Student: How does a binder grip a surface that mixes greasy side chains, acidic groups and exposed backbone? That is the problem at this site on a bacterial EthD family reductase.

The target: MIKATVFYPGEGRFDLGYYLNSHIPLLEKLMKPYGLVHVEVDRGIAGGGPGEAAPFAVMAHMVFDSIEDFEKASGAHDADLAADVKHFTDLEPIFQVSEIIR

The starting minibinder: GRRRRRRELEQLARDKRAFARFLIRFSRGSGFPSEAERVRRLFERALRERFSAAEIRAEHEEILPGGRGYFILKALVSFVRLYNARLAAIARQ

The two are predicted to dock like this:
């Protein structure tokens, strides 16, 4: 199984209400037919050291059965998802695809 | 030491080559086979010429306009940022 993770840095506009109530439901609707297994959204609480702010305000994790499924989902729906981003943030995210190994 | 720095640079070079292959695979698997080599070349130029995220985004739009390849773009920008940070960290040693 693979995990695609989007990390949003801790400074700038991020409309969490729109994200949870509009963007994530849109993503789930579009990607479930392509093997989307699971989505988690995390709100940052703290960093790793004493008194440190969380380096990422929001993280979203998409789990797919395979990288091929994610590739197909991305190819089919990237434009629709990209067009929606302006409604919740102007942050430049960090993105990583990982293999789930445990 | 010199041995540690050499090993880190060699690993970074391997990661760069692996990511270039990933970009080709990901582009083809996403339905963009015609654009795959252009995306790979953009990646190599972005590293060589130290493109900003905005420059990468602009060049990517020329290749895959209208939001196409959005996750390819995210992967590309993210790798370039991490690659440059790793190089800077090695240079400080």
């Amino acid at each position: 199984m693979i995990k695609a993770t989007v990390f949003y840095p801790g400074e700038g506009r991020f409309d969490l209400g729109y994200y949870l109530n509009s963007h994530i439901p849109l993503l789930e609707k579009l990607m479930k037919p392509y093997g989307l297994v699971h989505v988690e959204v995390d709100r940052g609480i703290a960093g790793g050291g004493p008194g440190e702010a969380a380096p990422f305000a929001v993280m979203a994790h998409m789990v797919f059965d395979s990288i091929e499924d994610f590739e197909k989902a991305s190819g089919a729906h990237d434009a629709d998802l990209a067009a929606d981003v302006k409604h919740f943030t102007d942050l430049e995210p960090i993105f990583q695809v990982s293999e789930i190994i445990r | 030491g010199r041995r540690r720095r050499r090993r880190e640079l060699e690993q970074l070079a391997r990661d760069k080559r692996a990511f270039a292959r990933f970009l080709i695979r990901f582009s083809r698997g996403s339905g963009f086979p015609s654009e795959a080599e252009r995306v790979r070349r953009l990646f190599e130029r972005a590293l060589r010429e130290r493109f900003s995220a905005a420059e990468i985004r602009a060049e990517h739009e020329e290749i895959l306009p209208g939001g196409r390849g959005y996750f390819i773009l995210k992967a590309l920008v993210s790798f370039v940022r991490l690659y440059n940070a790793r190089l800077a960290a090695i240079a400080r040693q």

Tutor: It has to cover the nonpolar parts while giving polar groups partners in place of water. The binder's fourth helix sets Tyr70, Phe71, Lys74, Ala75 and Ser78 against a target helix and strand, and its first helix lies near the target's Glu71. All structures here are computed, and each change in binding reflects how a prediction model rates the interface, with nothing measured.

Student: What does S30A do in the first helix?

Tutor: Predicted binding is stronger, so this becomes the working design. Serine hydrogen-bonds to the backbone of the target's Glu71, whereas alanine only grazes Glu71 and Gly75. The contacts don't explain the gain, though alanine's liking for helices may contribute.

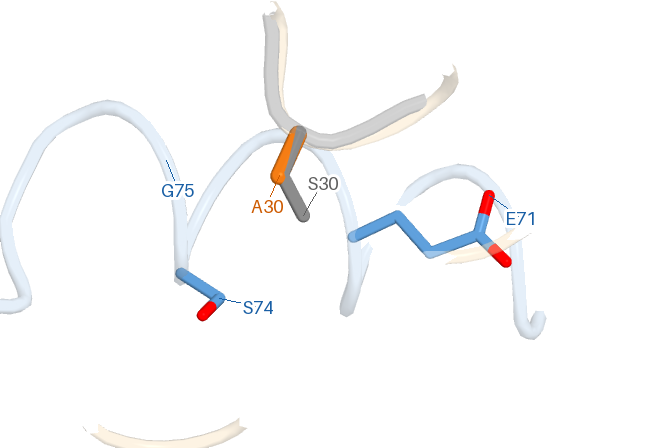
S30A near the target's Glu71, Ser74 and Gly75, with the old side chain gray, the new one orange and target residues blue. Only one of the repeated predictions is pictured each time, with dashes for its possible hydrogen bonds; some don't hold up in repeat predictions, and the text doesn't count them.

Student: And G29H/A75R?

Tutor: The pair makes predicted binding far weaker, with no reliable pose. The binder's Gly29 sits just by the target's Glu71 and Lys72, and its Ala75 rests on the target's Phe95. Either larger side chain might crowd the interface, but this trial cannot say which.

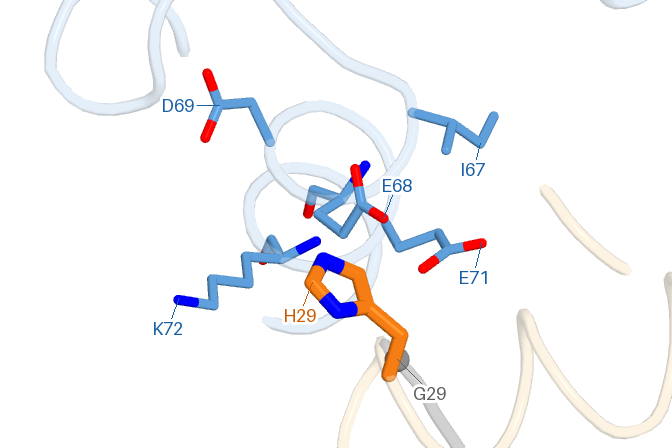
G29H laid onto the earlier pose, near the target's Ile67, Glu68, Glu71 and Lys72.

Student: What about R68N, in the loop before the fourth helix?

Tutor: Far weaker predicted binding, and the binder's placement becomes uncertain. The arginine only brushes the target's Ala79, so its contacts offer little explanation.

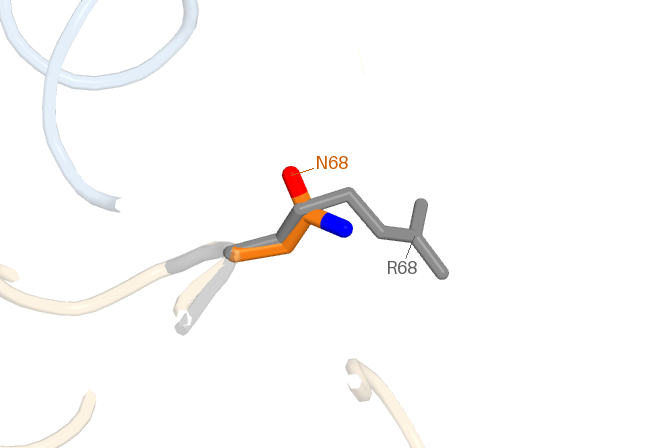
R68N laid onto the earlier pose, with no target residue close enough to draw.

Student: How does Y70R fare?

Tutor: Predicted binding is much weaker, without a dependable pose. The tyrosine lies against the target's Asp78, Ala82 and Val85, and its backbone hydrogen-bonds to Asp78. A flexible, charged arginine probably covers that partly nonpolar patch poorly, even with an acid nearby.

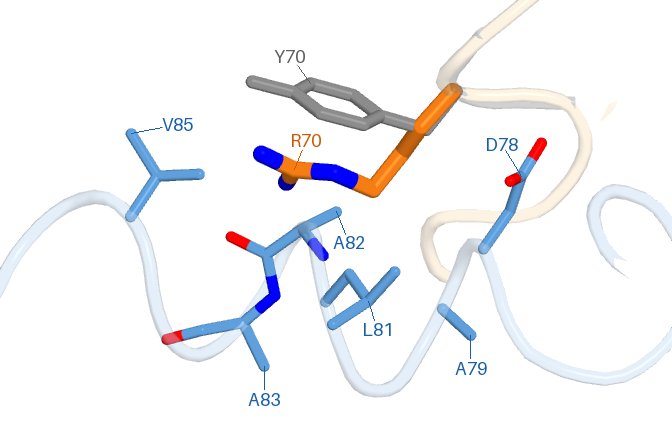
Y70R laid onto the earlier pose, near the target's Asp78, Ala82 and Val85.

Student: What happens with K74L, further along that helix?

Tutor: It strengthens predicted binding and joins the working design. Both side chains lie on the target's Pro93 and Phe95. Leucine presumably suits those nonpolar rings because it offers hydrocarbon without lysine's charge.

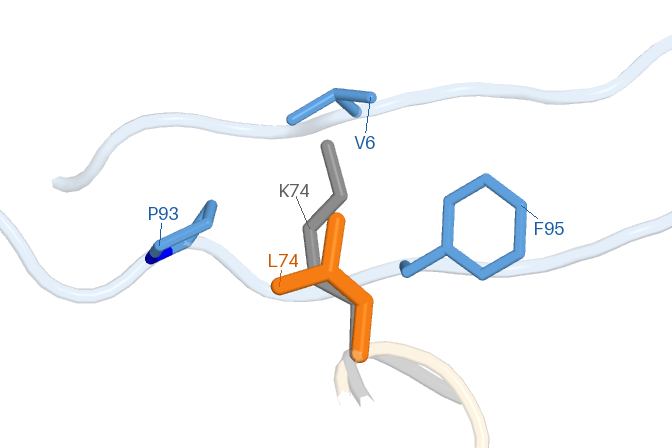
K74L beside the target's Val6, Pro93 and Phe95.

Student: And R17P/F43L?

Tutor: Predicted binding comes out far weaker, and no pose is convincing. Neither original residue keeps steady contact with the target. Proline could disrupt the binder's first helix, or leucine could loosen packing around its second, so the fold may be the issue.

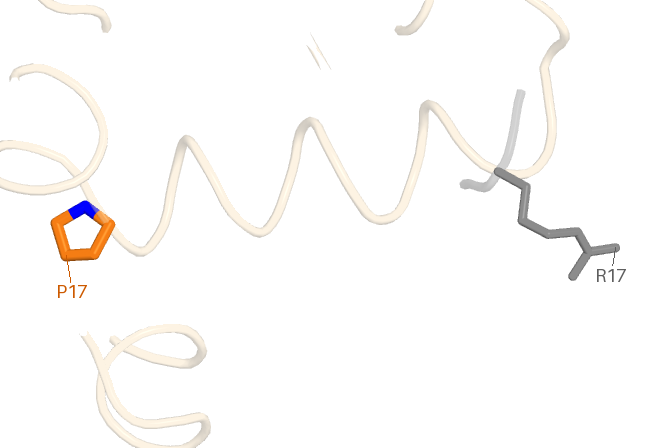
R17P laid onto the earlier pose, with no target residue close enough to draw.

Student: What comes of R7E/R25H, both in the first helix?

Tutor: Predicted binding is stronger, and the working design takes both swaps. Binder position 7 has no lasting target contact either way. Arg25 forms salt bridges with the target's Glu68 and Glu71 and leans on Ile67, while histidine simply hydrogen-bonds to Glu71. The binder's Phe71 also loses touch with the target's Met31. None of that explains the gain, and neither swap can take sole credit.

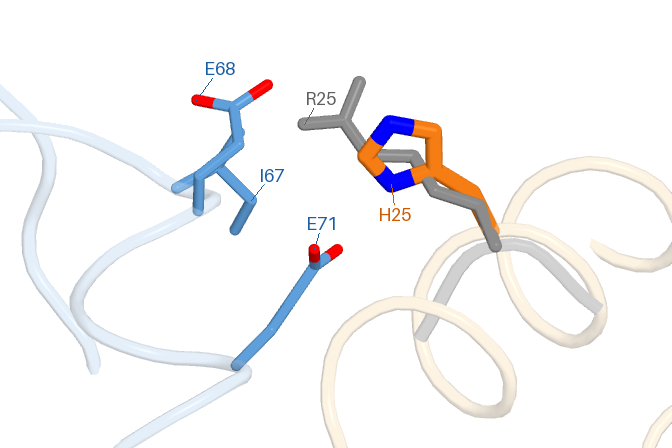
R25H facing the target's Ile67, Glu68 and Glu71.

Student: What does Y70N give?

Tutor: Much weaker predicted binding, with the pose unresolved. Asparagine is short and polar, and probably cannot replace the ring over the target's Ala82 and Val85. With the arginine result, that suggests a need for a broad, largely nonpolar side chain.

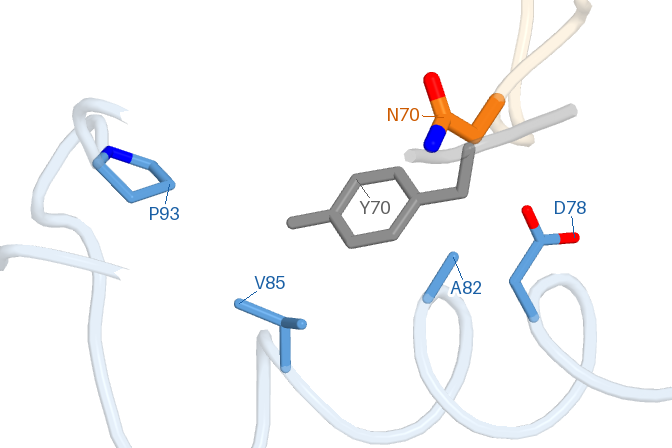
Y70N laid onto the earlier pose, near the target's Asp78, Ala82 and Val85.

Student: How about F32Y, in the loop after the first helix?

Tutor: Predicted binding is essentially unchanged, so phenylalanine stays. Both rings rest on the target's Gly75, and tyrosine adds a hydrogen bond to its backbone. That bond may merely replace one with water.

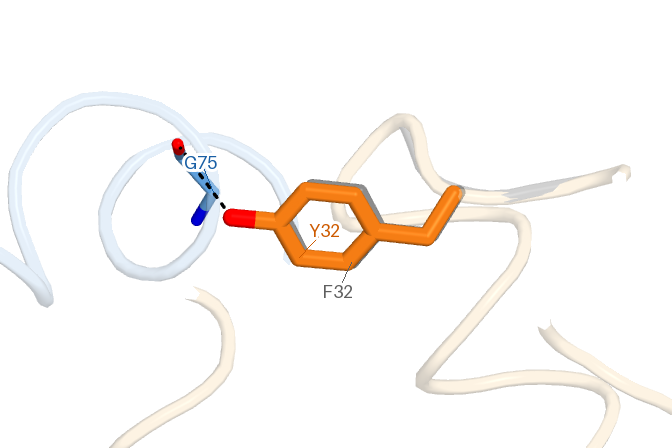
F32Y against the target's Gly75.

Student: And L74D?

Tutor: This swap leaves predicted binding far weaker. Aspartate still touches the target's Phe95 but loses Pro93, although the binder's Gly67 gains a backbone hydrogen bond with the target's Ala79. A short, charged group is probably costly on this nonpolar surface, where even lysine could offer a hydrocarbon stem.

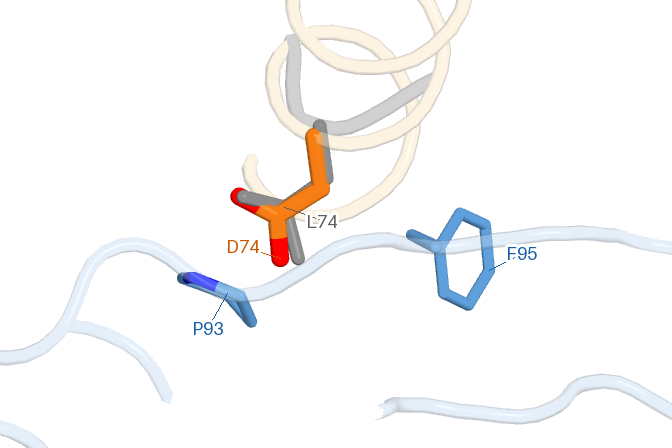
L74D beside the target's Pro93 and Phe95.

Student: What is the effect of F71Q?

Tutor: Predicted binding becomes much weaker. The binder's phenylalanine nestles among the target's Met62, Phe70, Ser74, Asp78, Leu81 and Phe95. Glutamine lets go of Met62, Ser74 and Leu81. It adds a hydrogen bond to Asp78, and the binder's Gly67 bonds to Ala79, but these apparently cannot make up for an underfilled greasy pocket.

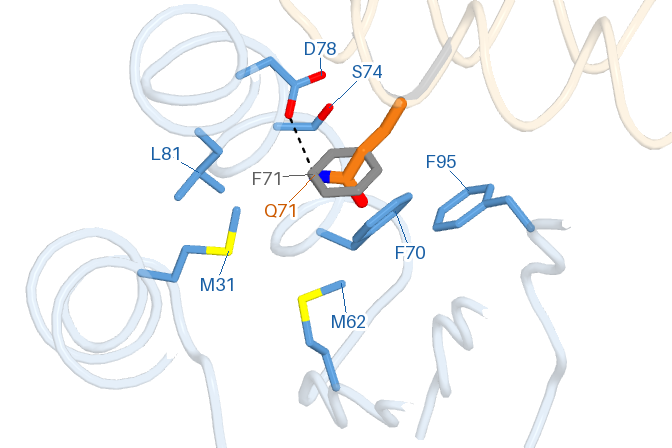
F71Q among the target's Met31, Met62, Phe70, Ser74, Asp78, Leu81 and Phe95.

Student: What about F26R/R57N?

Tutor: Together they give far weaker predicted binding. Arginine at binder position 26 gives up the ring's contact with the target's Phe70 and Ser74, reaching Ile67 and forming a salt bridge with Glu71. In the third helix, Asn57 loses arginine's salt bridge to the target's Glu92. The binder's His25 also loses its hydrogen bond, while its Gly67 gains the one to Ala79. Either swap could be responsible.

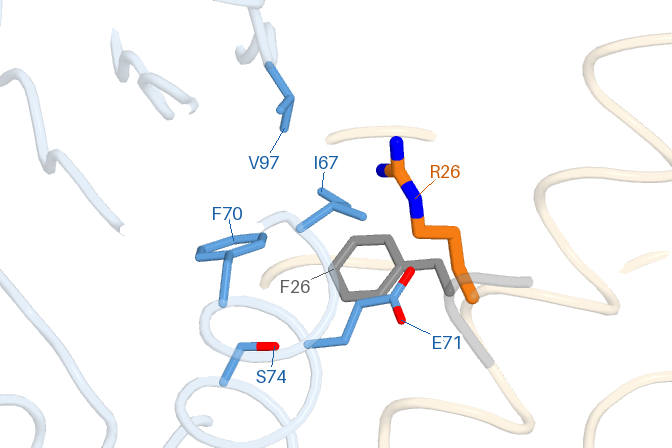
F26R near the target's Ile67, Phe70, Glu71 and Ser74.

Student: How does S78Q turn out?

Tutor: Predicted binding is far weaker. The binder's serine fits against the target's Ile94 and Phe95, hydrogen-bonding to the backbone of Phe95. Glutamine retains only Ile94, and the binder's Tyr70 comes off the target's Val85. The longer side chain seems unable to tuck against the strand.

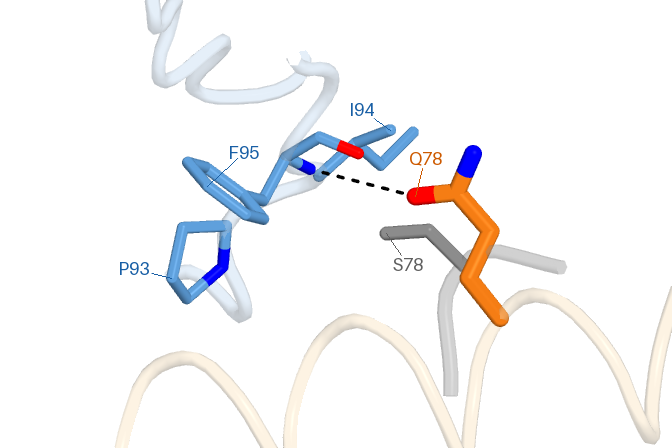
S78Q beside the target's Pro93, Ile94 and Phe95.

Student: And F26S?

Tutor: It greatly weakens predicted binding. Serine touches and hydrogen-bonds to the target's Glu71 but leaves Phe70 and Ser74. Again the binder's His25 loses its bond and Gly67 gains one. As a single swap, this points to the ring's packing mattering in its own right.

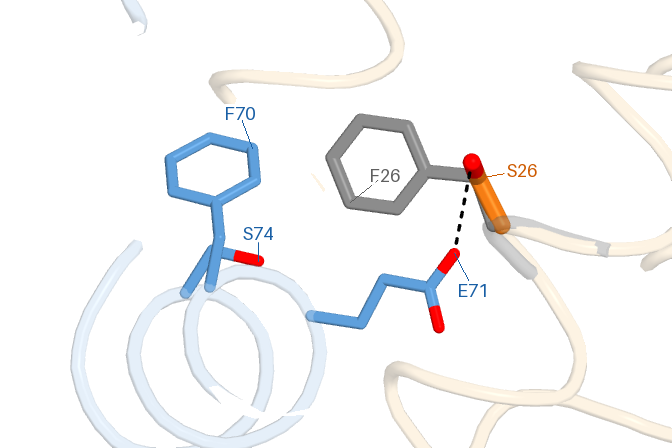
F26S facing the target's Phe70, Glu71 and Ser74.

Student: What does H25Y do next door?

Tutor: Predicted binding is weaker. Histidine hydrogen-bonds to the target's Glu71, which tyrosine hardly reaches. The larger ring may hold its polar group in the wrong place.

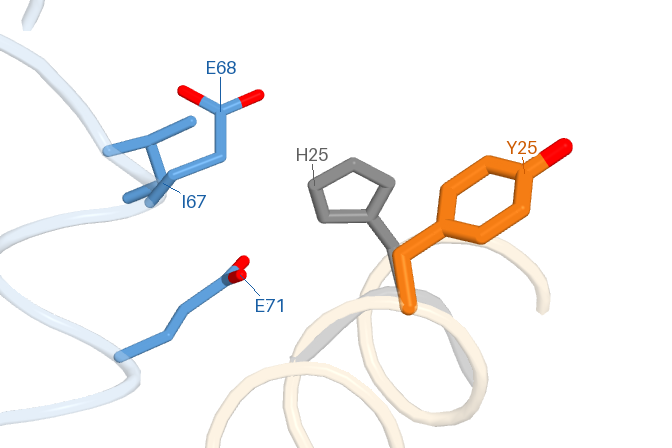
H25Y near the target's Ile67, Glu68 and Glu71.

Student: And A30V/S78L?

Tutor: Much weaker predicted binding, with no trustworthy pose. Leucine cannot supply serine's side-chain hydrogen bond to the backbone of the target's Phe95, and valine adds a branch close to the target's Glu71 and Gly75. Crowding is plausible at either spot, and the trial doesn't separate them.

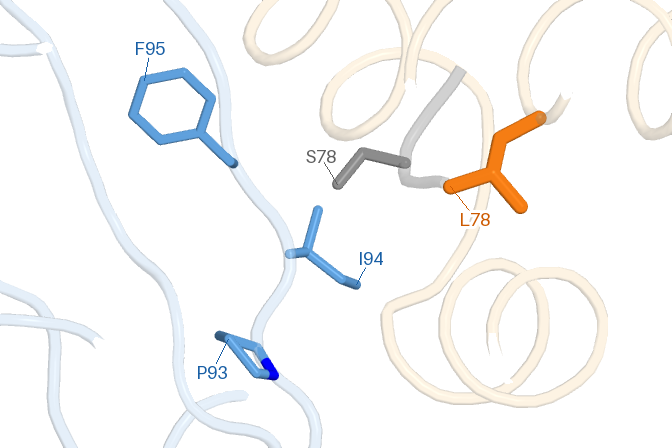
S78L laid onto the earlier pose, near the target's Pro93, Ile94 and Phe95.

Student: What happens with G66M, in the loop before the fourth helix?

Tutor: The swap makes predicted binding far weaker. Glycine skims the target's Ala79, while methionine finds no steady partner. The pose shifts, and the backbone of the binder's Phe71 loses its hydrogen bond to the target's Asp78. The loop may need a shape that glycine adopts more easily.

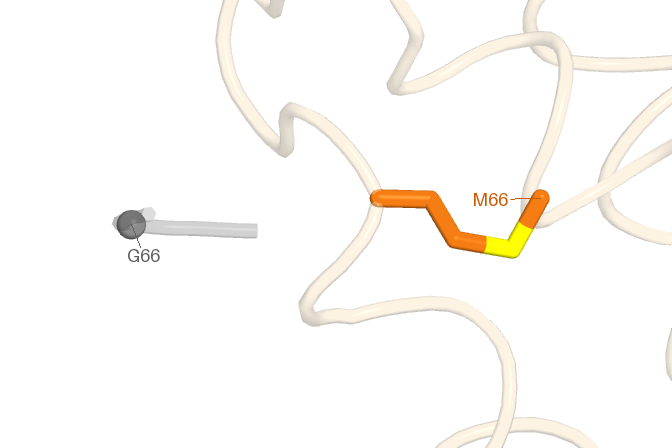
G66M with the old binder laid onto the new pose and no target residue close enough to draw.

Student: Which design is best overall?

Tutor: The working design carrying R7E/R25H/S30A/K74L, which has a confidently modelled interface and far stronger predicted binding than the start.

Its sequence: GRRRRREELEQLARDKRAFARFLIHFSRGAGFPSEAERVRRLFERALRERFSAAEIRAEHEEILPGGRGYFILLALVSFVRLYNARLAAIARQ

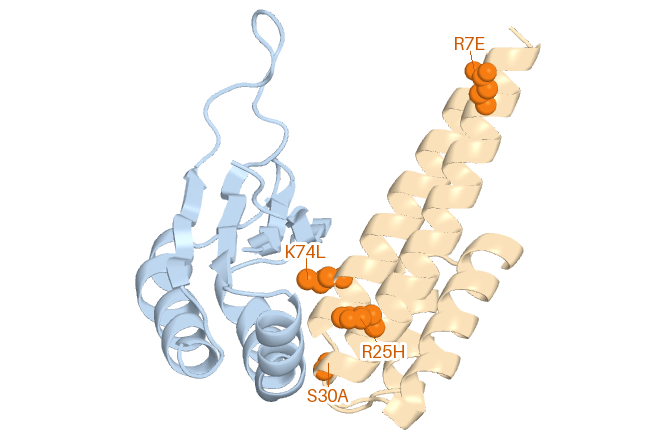
The final complex, with the target pale blue, the binder pale orange and side chains that differ from the start as orange spheres.

Student: So what does this target want from a binder?

Tutor: The predictions favor aromatic rings at binder positions 26, 70 and 71: Phe26 on the target's Phe70, Tyr70 over its Ala82 and Val85, and Phe71 in the pocket lined by Met62, Leu81 and Phe95. Along the target's strand, they favor a nonpolar Leu74 and a small Ser78 that hydrogen-bonds to the backbone. They also prefer alanine to serine at binder position 30, and histidine to tyrosine at 25.

In the model, the binder's backbone at positions 69 to 71 bonds to the target's Asp78, and its Arg57 and Arg81 pair with the target's Glu92, though neither arginine is tested alone. The predictions favor keeping the binder's loop residues Gly66 and Arg68, and argue against trading ring packing for a new polar contact or putting an acid on the target's Pro93 and Phe95.